A binder for this site on a HEPN domain-containing protein from Eubacteriales has to cover a helical surface rich in aromatic and aliphatic side chains while accommodating the charged and polar groups around it. The starting design is a 67-residue minibinder that presents two helices and a loop to that surface.

Target sequence: MNPKSNKDEWYRFAEMYANTASFLLDNRKPPYDAVCYLSGLSAECAMKGFLLERNQGVPLPETHNLRELCQACAWFEDKFSHLLEDCQALGRFATPSGFPSFERASPEDAGHALKTAQSVLSQTLEQTQGPAMTL

Starting binder: MEGLTPEERAELEERRRRREELKRVVAQALEQAREELDSEEFDSEEEAEEAYAEFEEAERKLLRRVE

This is the structural model for those sequences.
Amino acid sequence: MNPKSNKDEWYRFAEMYANTASFLLDNRKPPYDAVCYLSGLSAECAMKGFLLERNQGVPLPETHNLRELCQACAWFEDKFSHLLEDCQALGRFATPSGFPSFERASPEDAGHALKTAQSVLSQTLEQTQGPAMTL
Amino acid sequence: MEGLTPEERAELEERRRRREELKRVVAQALEQAREELDSEEFDSEEEAEEAYAEFEEAERKLLRRVE
């Protein structure tokens, strides 16, 4: 499998999850837990795509721990360090309980989760081939 | 499937899994939203009709997005 093509698929799913979460949040009665869960999936995919590009030759971490993934990204791009606490908070929604969860997410949880996912995705795209596509 | 390496097959299966997960979450979110809408007390028939119309439009757009 072409490693470059594979990382693009990680980013494509990260975008798809975040865009869907954003759409859900913009509804009359947002499903806040779904927004949070999809935001977590988005951040995971974005960071794994980033690691696949930057840490070539090393297998991707099998972890779903978003803080651990963010720390790994920070090794290659220091700006990820600013997202560590946000990724830890987002990790609450990537628990073994998964989706659906017994705990109801608040509107504040969903807003923060989606913002975190968008920040992670923006950071990964800023450090990848995104600008080259505008040239 | 034929002519794919085990690695290529695993990647395609993972892509399918991610897309199916999205569809599952969306379907469940829509089911929950409908249940809440069905149980809601509206001040008027017009408010109810507007709420269901908004839900149905959002549902249509969302299902198309995840196809």

All structures here are computed, as is every verdict on whether binding rises, falls or holds; nothing is measured. Each candidate makes one replacement in the incumbent, the best design so far, which stays in place unless it is beaten.

## Candidate 1: R24A

With R24A, in the binder's first helix, predicted affinity is lower. The arginine donates a hydrogen bond to the backbone of target F99, in a loop, whereas alanine makes no lasting contact. A new hydrogen bond from binder E11 to target N6 apparently does not make up for it.

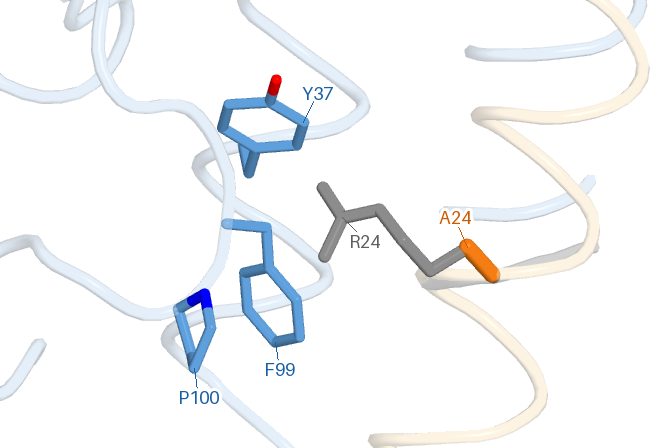
R24A near target Y37, F99 and P100, with the old side chain gray, the new one orange and target residues blue. The close-ups each come from a single predicted structure, whose polar contacts are dashed; a bond that most other predictions lack is treated as absent in the text.

## Candidate 2: E21Q

E21Q, also in the first helix, underperforms in silico. Glutamate lies against target Y37 and hydrogen-bonds to it; glutamine only grazes target Y17, and the binder shifts. The two side chains are nearly the same size, so the carboxylate, a stronger acceptor for a tyrosine hydroxyl, is probably what matters.

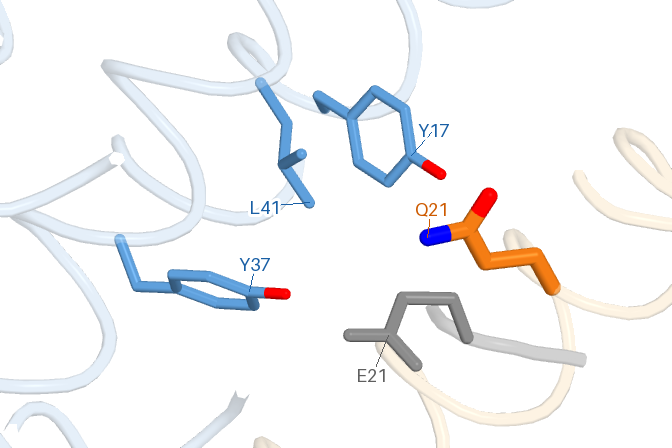
E21Q beside target Y17, Y37 and L41.

## Candidate 3: R15H

The predicted effect of R15H is negative. This first-helix arginine rests against target E9 and F13, and histidine keeps both while adding a hydrogen bond to target N6. Farther along, binder V25 loses target A34 and binder A29 gains target L24. These contacts offer no clear reason for the decline.

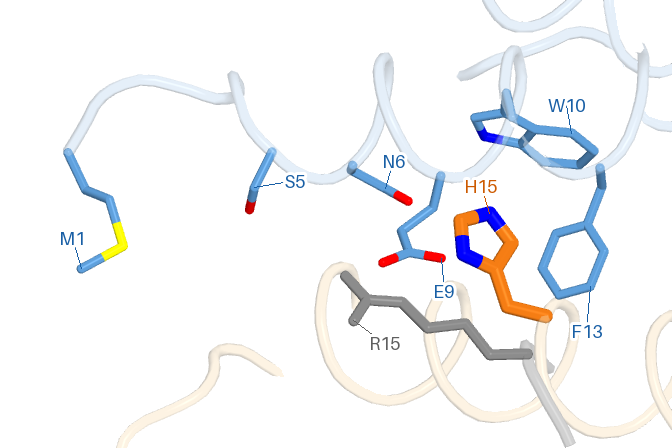
R15H among target M1, S5, N6, E9, W10 and F13.

## Candidate 4: Q28L

Q28L leaves predicted affinity essentially unchanged, and the incumbent stays. From the first helix, either side chain leans on target F99. Leucine might seem the better partner for a phenyl ring, but it finds nothing new to touch.

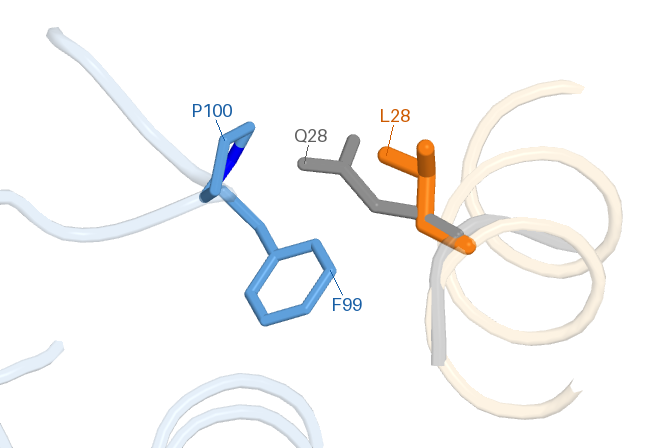
Q28L next to target F99 and P100.

## Candidate 5: R18F

R18F is predicted to diminish binding. Arginine here in the first helix lies against target W10 and F13. Phenylalanine keeps W10 and the backbone hydrogen bond to target Y17, but leaves F13 for Y17, L41, E44 and C45. Despite this wider reach, distant contacts disappear, including binder A29 with target P31 and binder K61 with target F23. Accommodating the ring may cost the fit elsewhere.

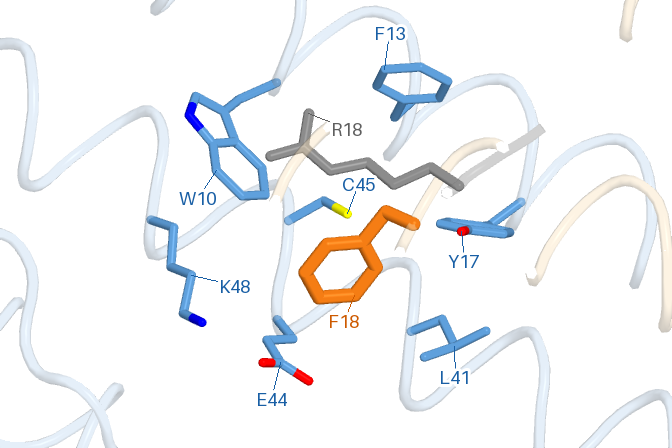
R18F with target W10, F13, Y17, L41, E44, C45 and K48.

## Candidate 6: E40P

The modelled interface deteriorates with E40P, in the binder's loop. Glutamate forms salt bridges with target R28 and K29, while proline holds no contact. The binder shifts, gaining polar contacts near the target's N-terminus but losing the hydrogen bonds to target Y17 and Y37. The charge pairing probably helps position the whole binder, though proline's rigid backbone could also contribute.

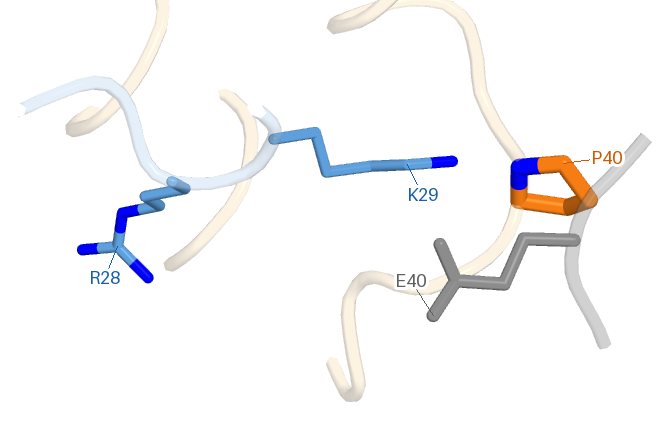
E40P opposite target R28 and K29.

## Candidate 7: R19I

Predicted affinity falls with R19I, in the first helix. Isoleucine touches target F13 just as arginine does, yet the nearby hydrogen bonds from binder R18 to target Y17 and binder E21 to target Y37 vanish. A stiffer side chain may meet F13 in a way that unsettles its neighbours.

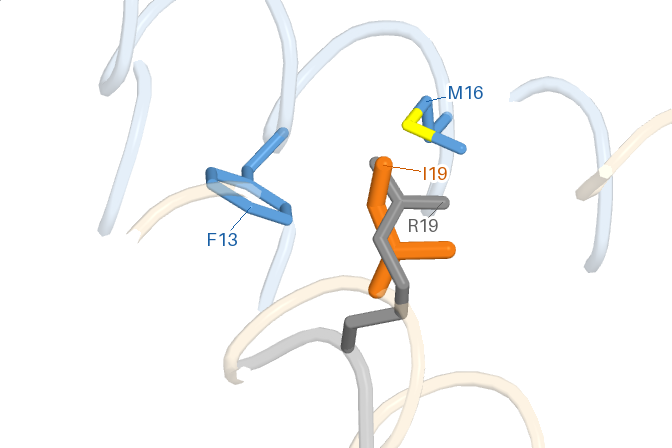
R19I beside target F13 and M16.

## Candidate 8: A29M

A29M underperforms badly in silico. The first-helix alanine sits against target P31, and with methionine the complex can no longer be modelled reliably. There are no trustworthy new contacts to read, but the likeliest explanation is too little room for a long side chain.

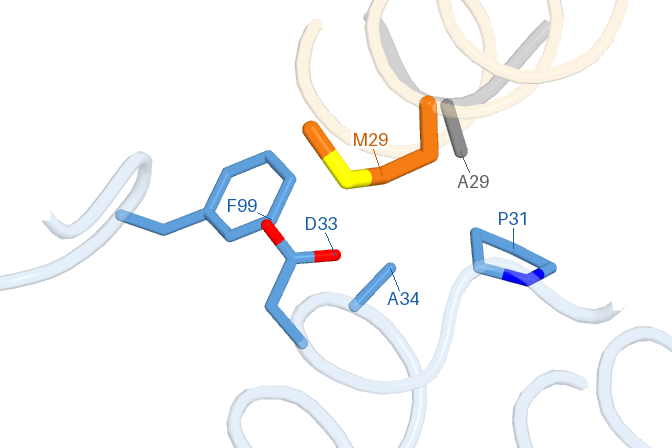
A29M, laid onto the earlier design's pose, near target P31, D33, A34 and F99.

## Candidate 9: R19W

For R19W, the predicted effect is strongly negative. Tryptophan keeps arginine's contact with target F13 and adds M16, but the binder moves and loses the same Y17 and Y37 hydrogen bonds as with isoleucine. Both results suggest that this position needs a slender, flexible side chain more than extra hydrophobic surface.

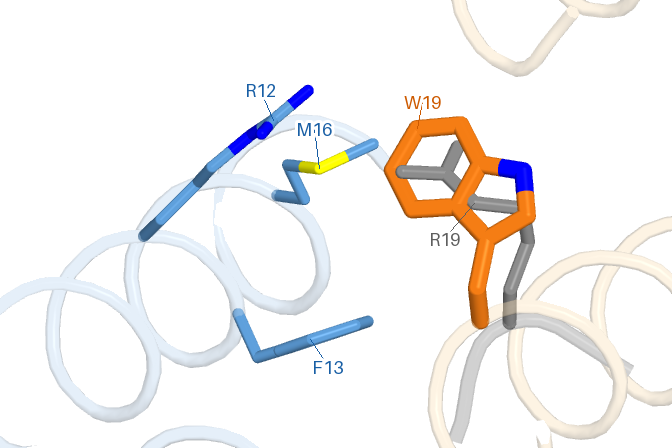
R19W near target R12, F13 and M16.

## Candidate 10: R65M

The modelled interface improves with R65M, near the end of the second helix, and this candidate becomes the incumbent. Arginine touches target T20; methionine instead settles against target F23, alongside binder A58, K61 and L62. A flexible, uncharged thioether suits an aromatic ring and plausibly extends this nonpolar patch.

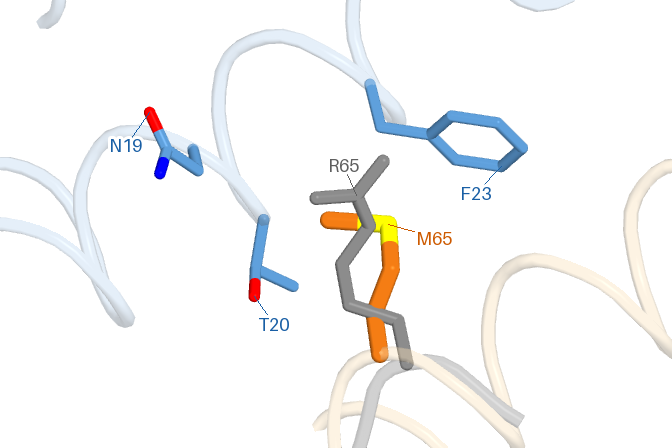
R65M with target N19, T20 and F23.

## Candidate 11: A33I

A33I is predicted to boost binding and is carried forward together with M65. Alanine at this first-helix position makes no persistent contact, whereas isoleucine reaches target P31, and binder A29 picks up target L24. The larger side chain seems to fill a gap beside the proline ring, one helical turn from where added bulk fared so poorly.

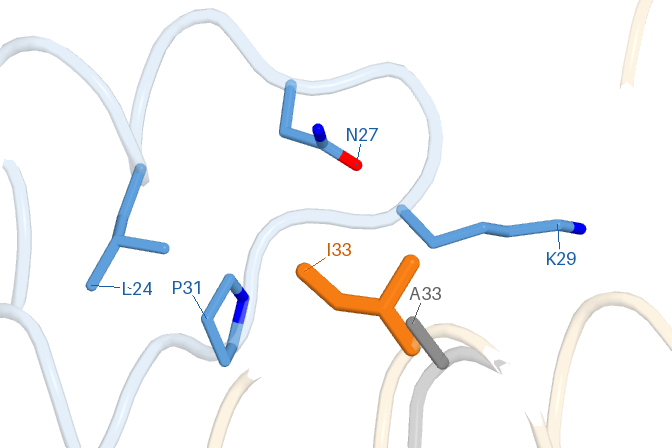
A33I near target L24, N27, K29 and P31.

## Candidate 12: A58S

The predicted effect of A58S is neutral, so alanine stays. Both residues meet target F23 from the second helix. The hydroxyl is accommodated but gains no hydrogen bond to the target.

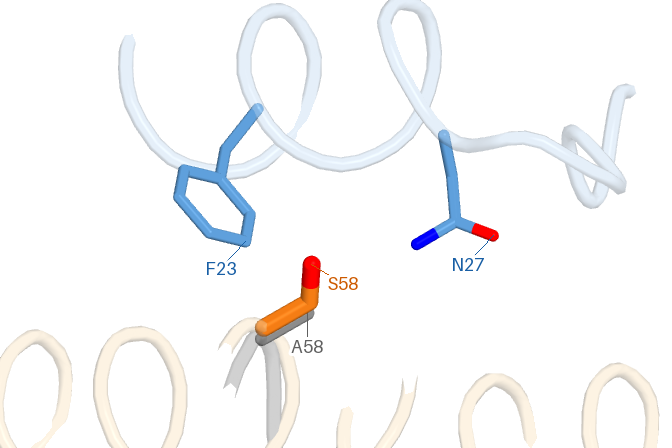
A58S facing target F23 and N27.

## Candidate 13: R15F

R15F performs on a par with the incumbent in silico and is not adopted. Phenylalanine preserves arginine's contacts with target E9 and F13 and adds W10. Positive charge therefore seems dispensable, at least in this background. Phenylalanine's larger nonpolar face may compensate in a way that histidine's ring does not.

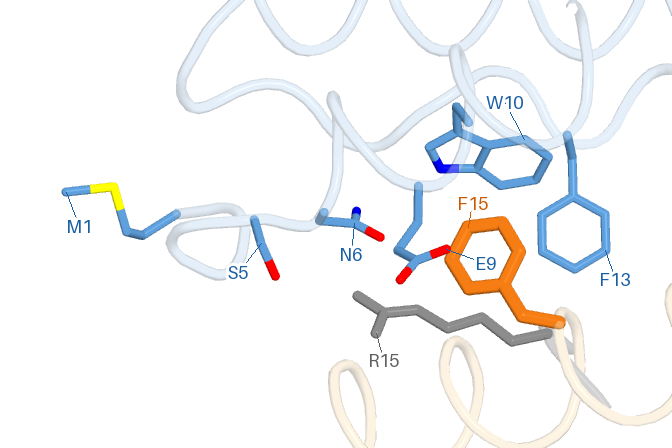
R15F among target M1, S5, N6, E9, W10 and F13.

## Candidate 14: A58T

With A58T, predicted affinity holds level, and alanine again remains. Threonine keeps the contact with target F23, although binder R15 loses target F13 and binder A51 loses target R28. As with serine, a small polar side chain appears tolerable without offering an advantage.

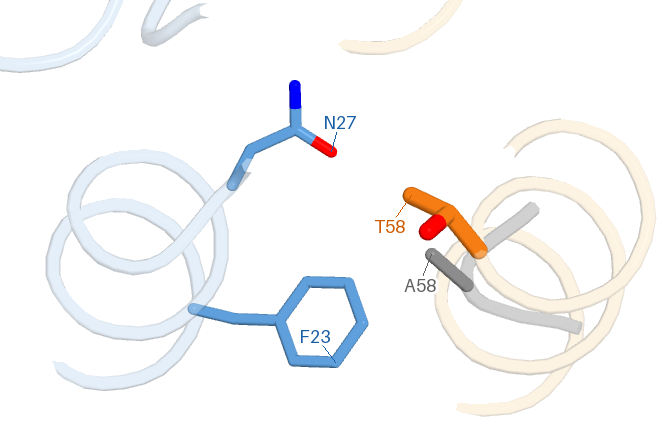
A58T facing target F23 and N27.

## Candidate 15: E14Q

E14Q makes no appreciable difference to the modelled interface and is not kept. This first-helix glutamate only brushes target W10, and glutamine has no regular partner. Unlike at position 21, removing the charge breaks no hydrogen bond to the target, which probably explains the tolerance.

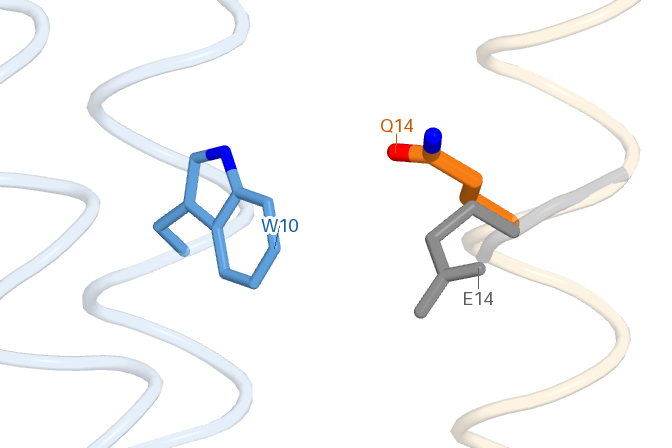
E14Q near target W10.

## Candidate 16: L62V

Predicted binding is about the same with L62V, so leucine is retained. From the second helix, leucine spans target F23 and L24, while the shorter valine reaches only F23. Binder A29 also loses L24, but binder L22 and V25 gain target L38 and A34, respectively. The gains and losses may simply cancel.

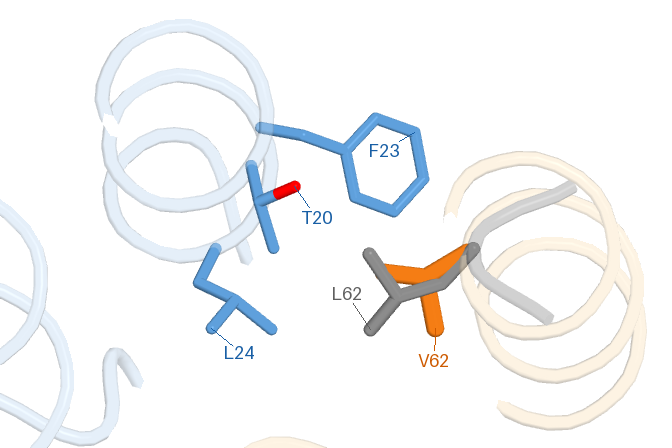
L62V beside target T20, F23 and L24.

## Candidate 17: E54K

E54K, in the second helix, lowers predicted affinity. Glutamate makes only glancing contact with target R28; lysine makes no sustained contact, and binder A51 loses R28 as well. Repulsion is the natural inference, since charges can interact without close packing.

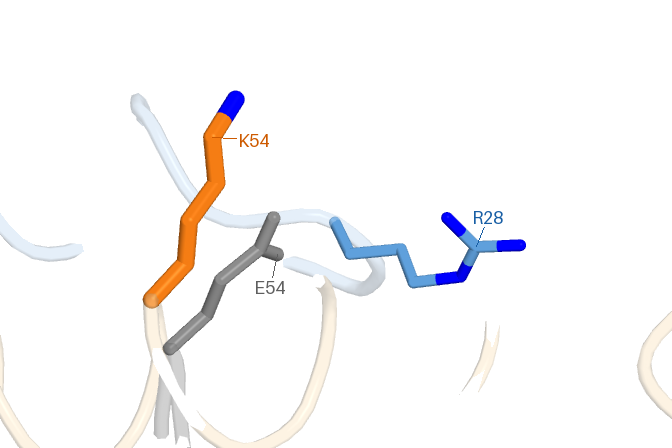
E54K near target R28.

## The final design and what the target favors

The best design overall carries R65M and A33I. It far outperforms the starting binder in silico, and its interface is modelled with confidence.

Final binder: MEGLTPEERAELEERRRRREELKRVVAQALEQIREELDSEEFDSEEEAEEAYAEFEEAERKLLRMVE

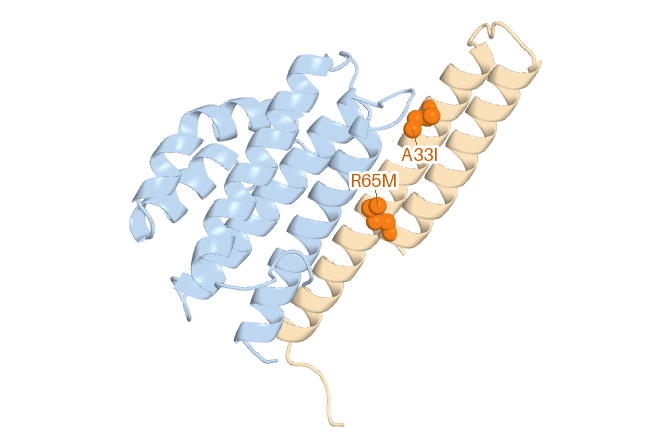
The final complex, with the target pale blue, the binder pale orange and the side chains that differ from the start as orange spheres.

The predictions favor a nonpolar core held in register by specific polar contacts. Binder L22 and V25, never varied here, cover the target's central surface, including M16, Y17, Y37 and L38. Around them, the models prefer glutamate at binder position 21 for target Y37, arginine at 24 for the backbone of target F99, and acidic residues at 40 and 54 toward target R28 and K29. Arginines at binder positions 18 and 19 suit the target's W10 and F13 region better than the hydrophobic replacements tried.

Predicted gains come from nonpolar side chains at the margins: isoleucine at binder position 33 for target P31, and methionine at 65 for target F23. Binder positions 14, 28, 58 and 62 tolerate the modest changes tested, and 15 accepts phenylalanine but not histidine. The models argue against bulk at binder position 29, rigid hydrophobic side chains at 18 and 19, positive charge near target R28, and any replacement that sacrifices the hydrogen bonds to target Y37 or F99.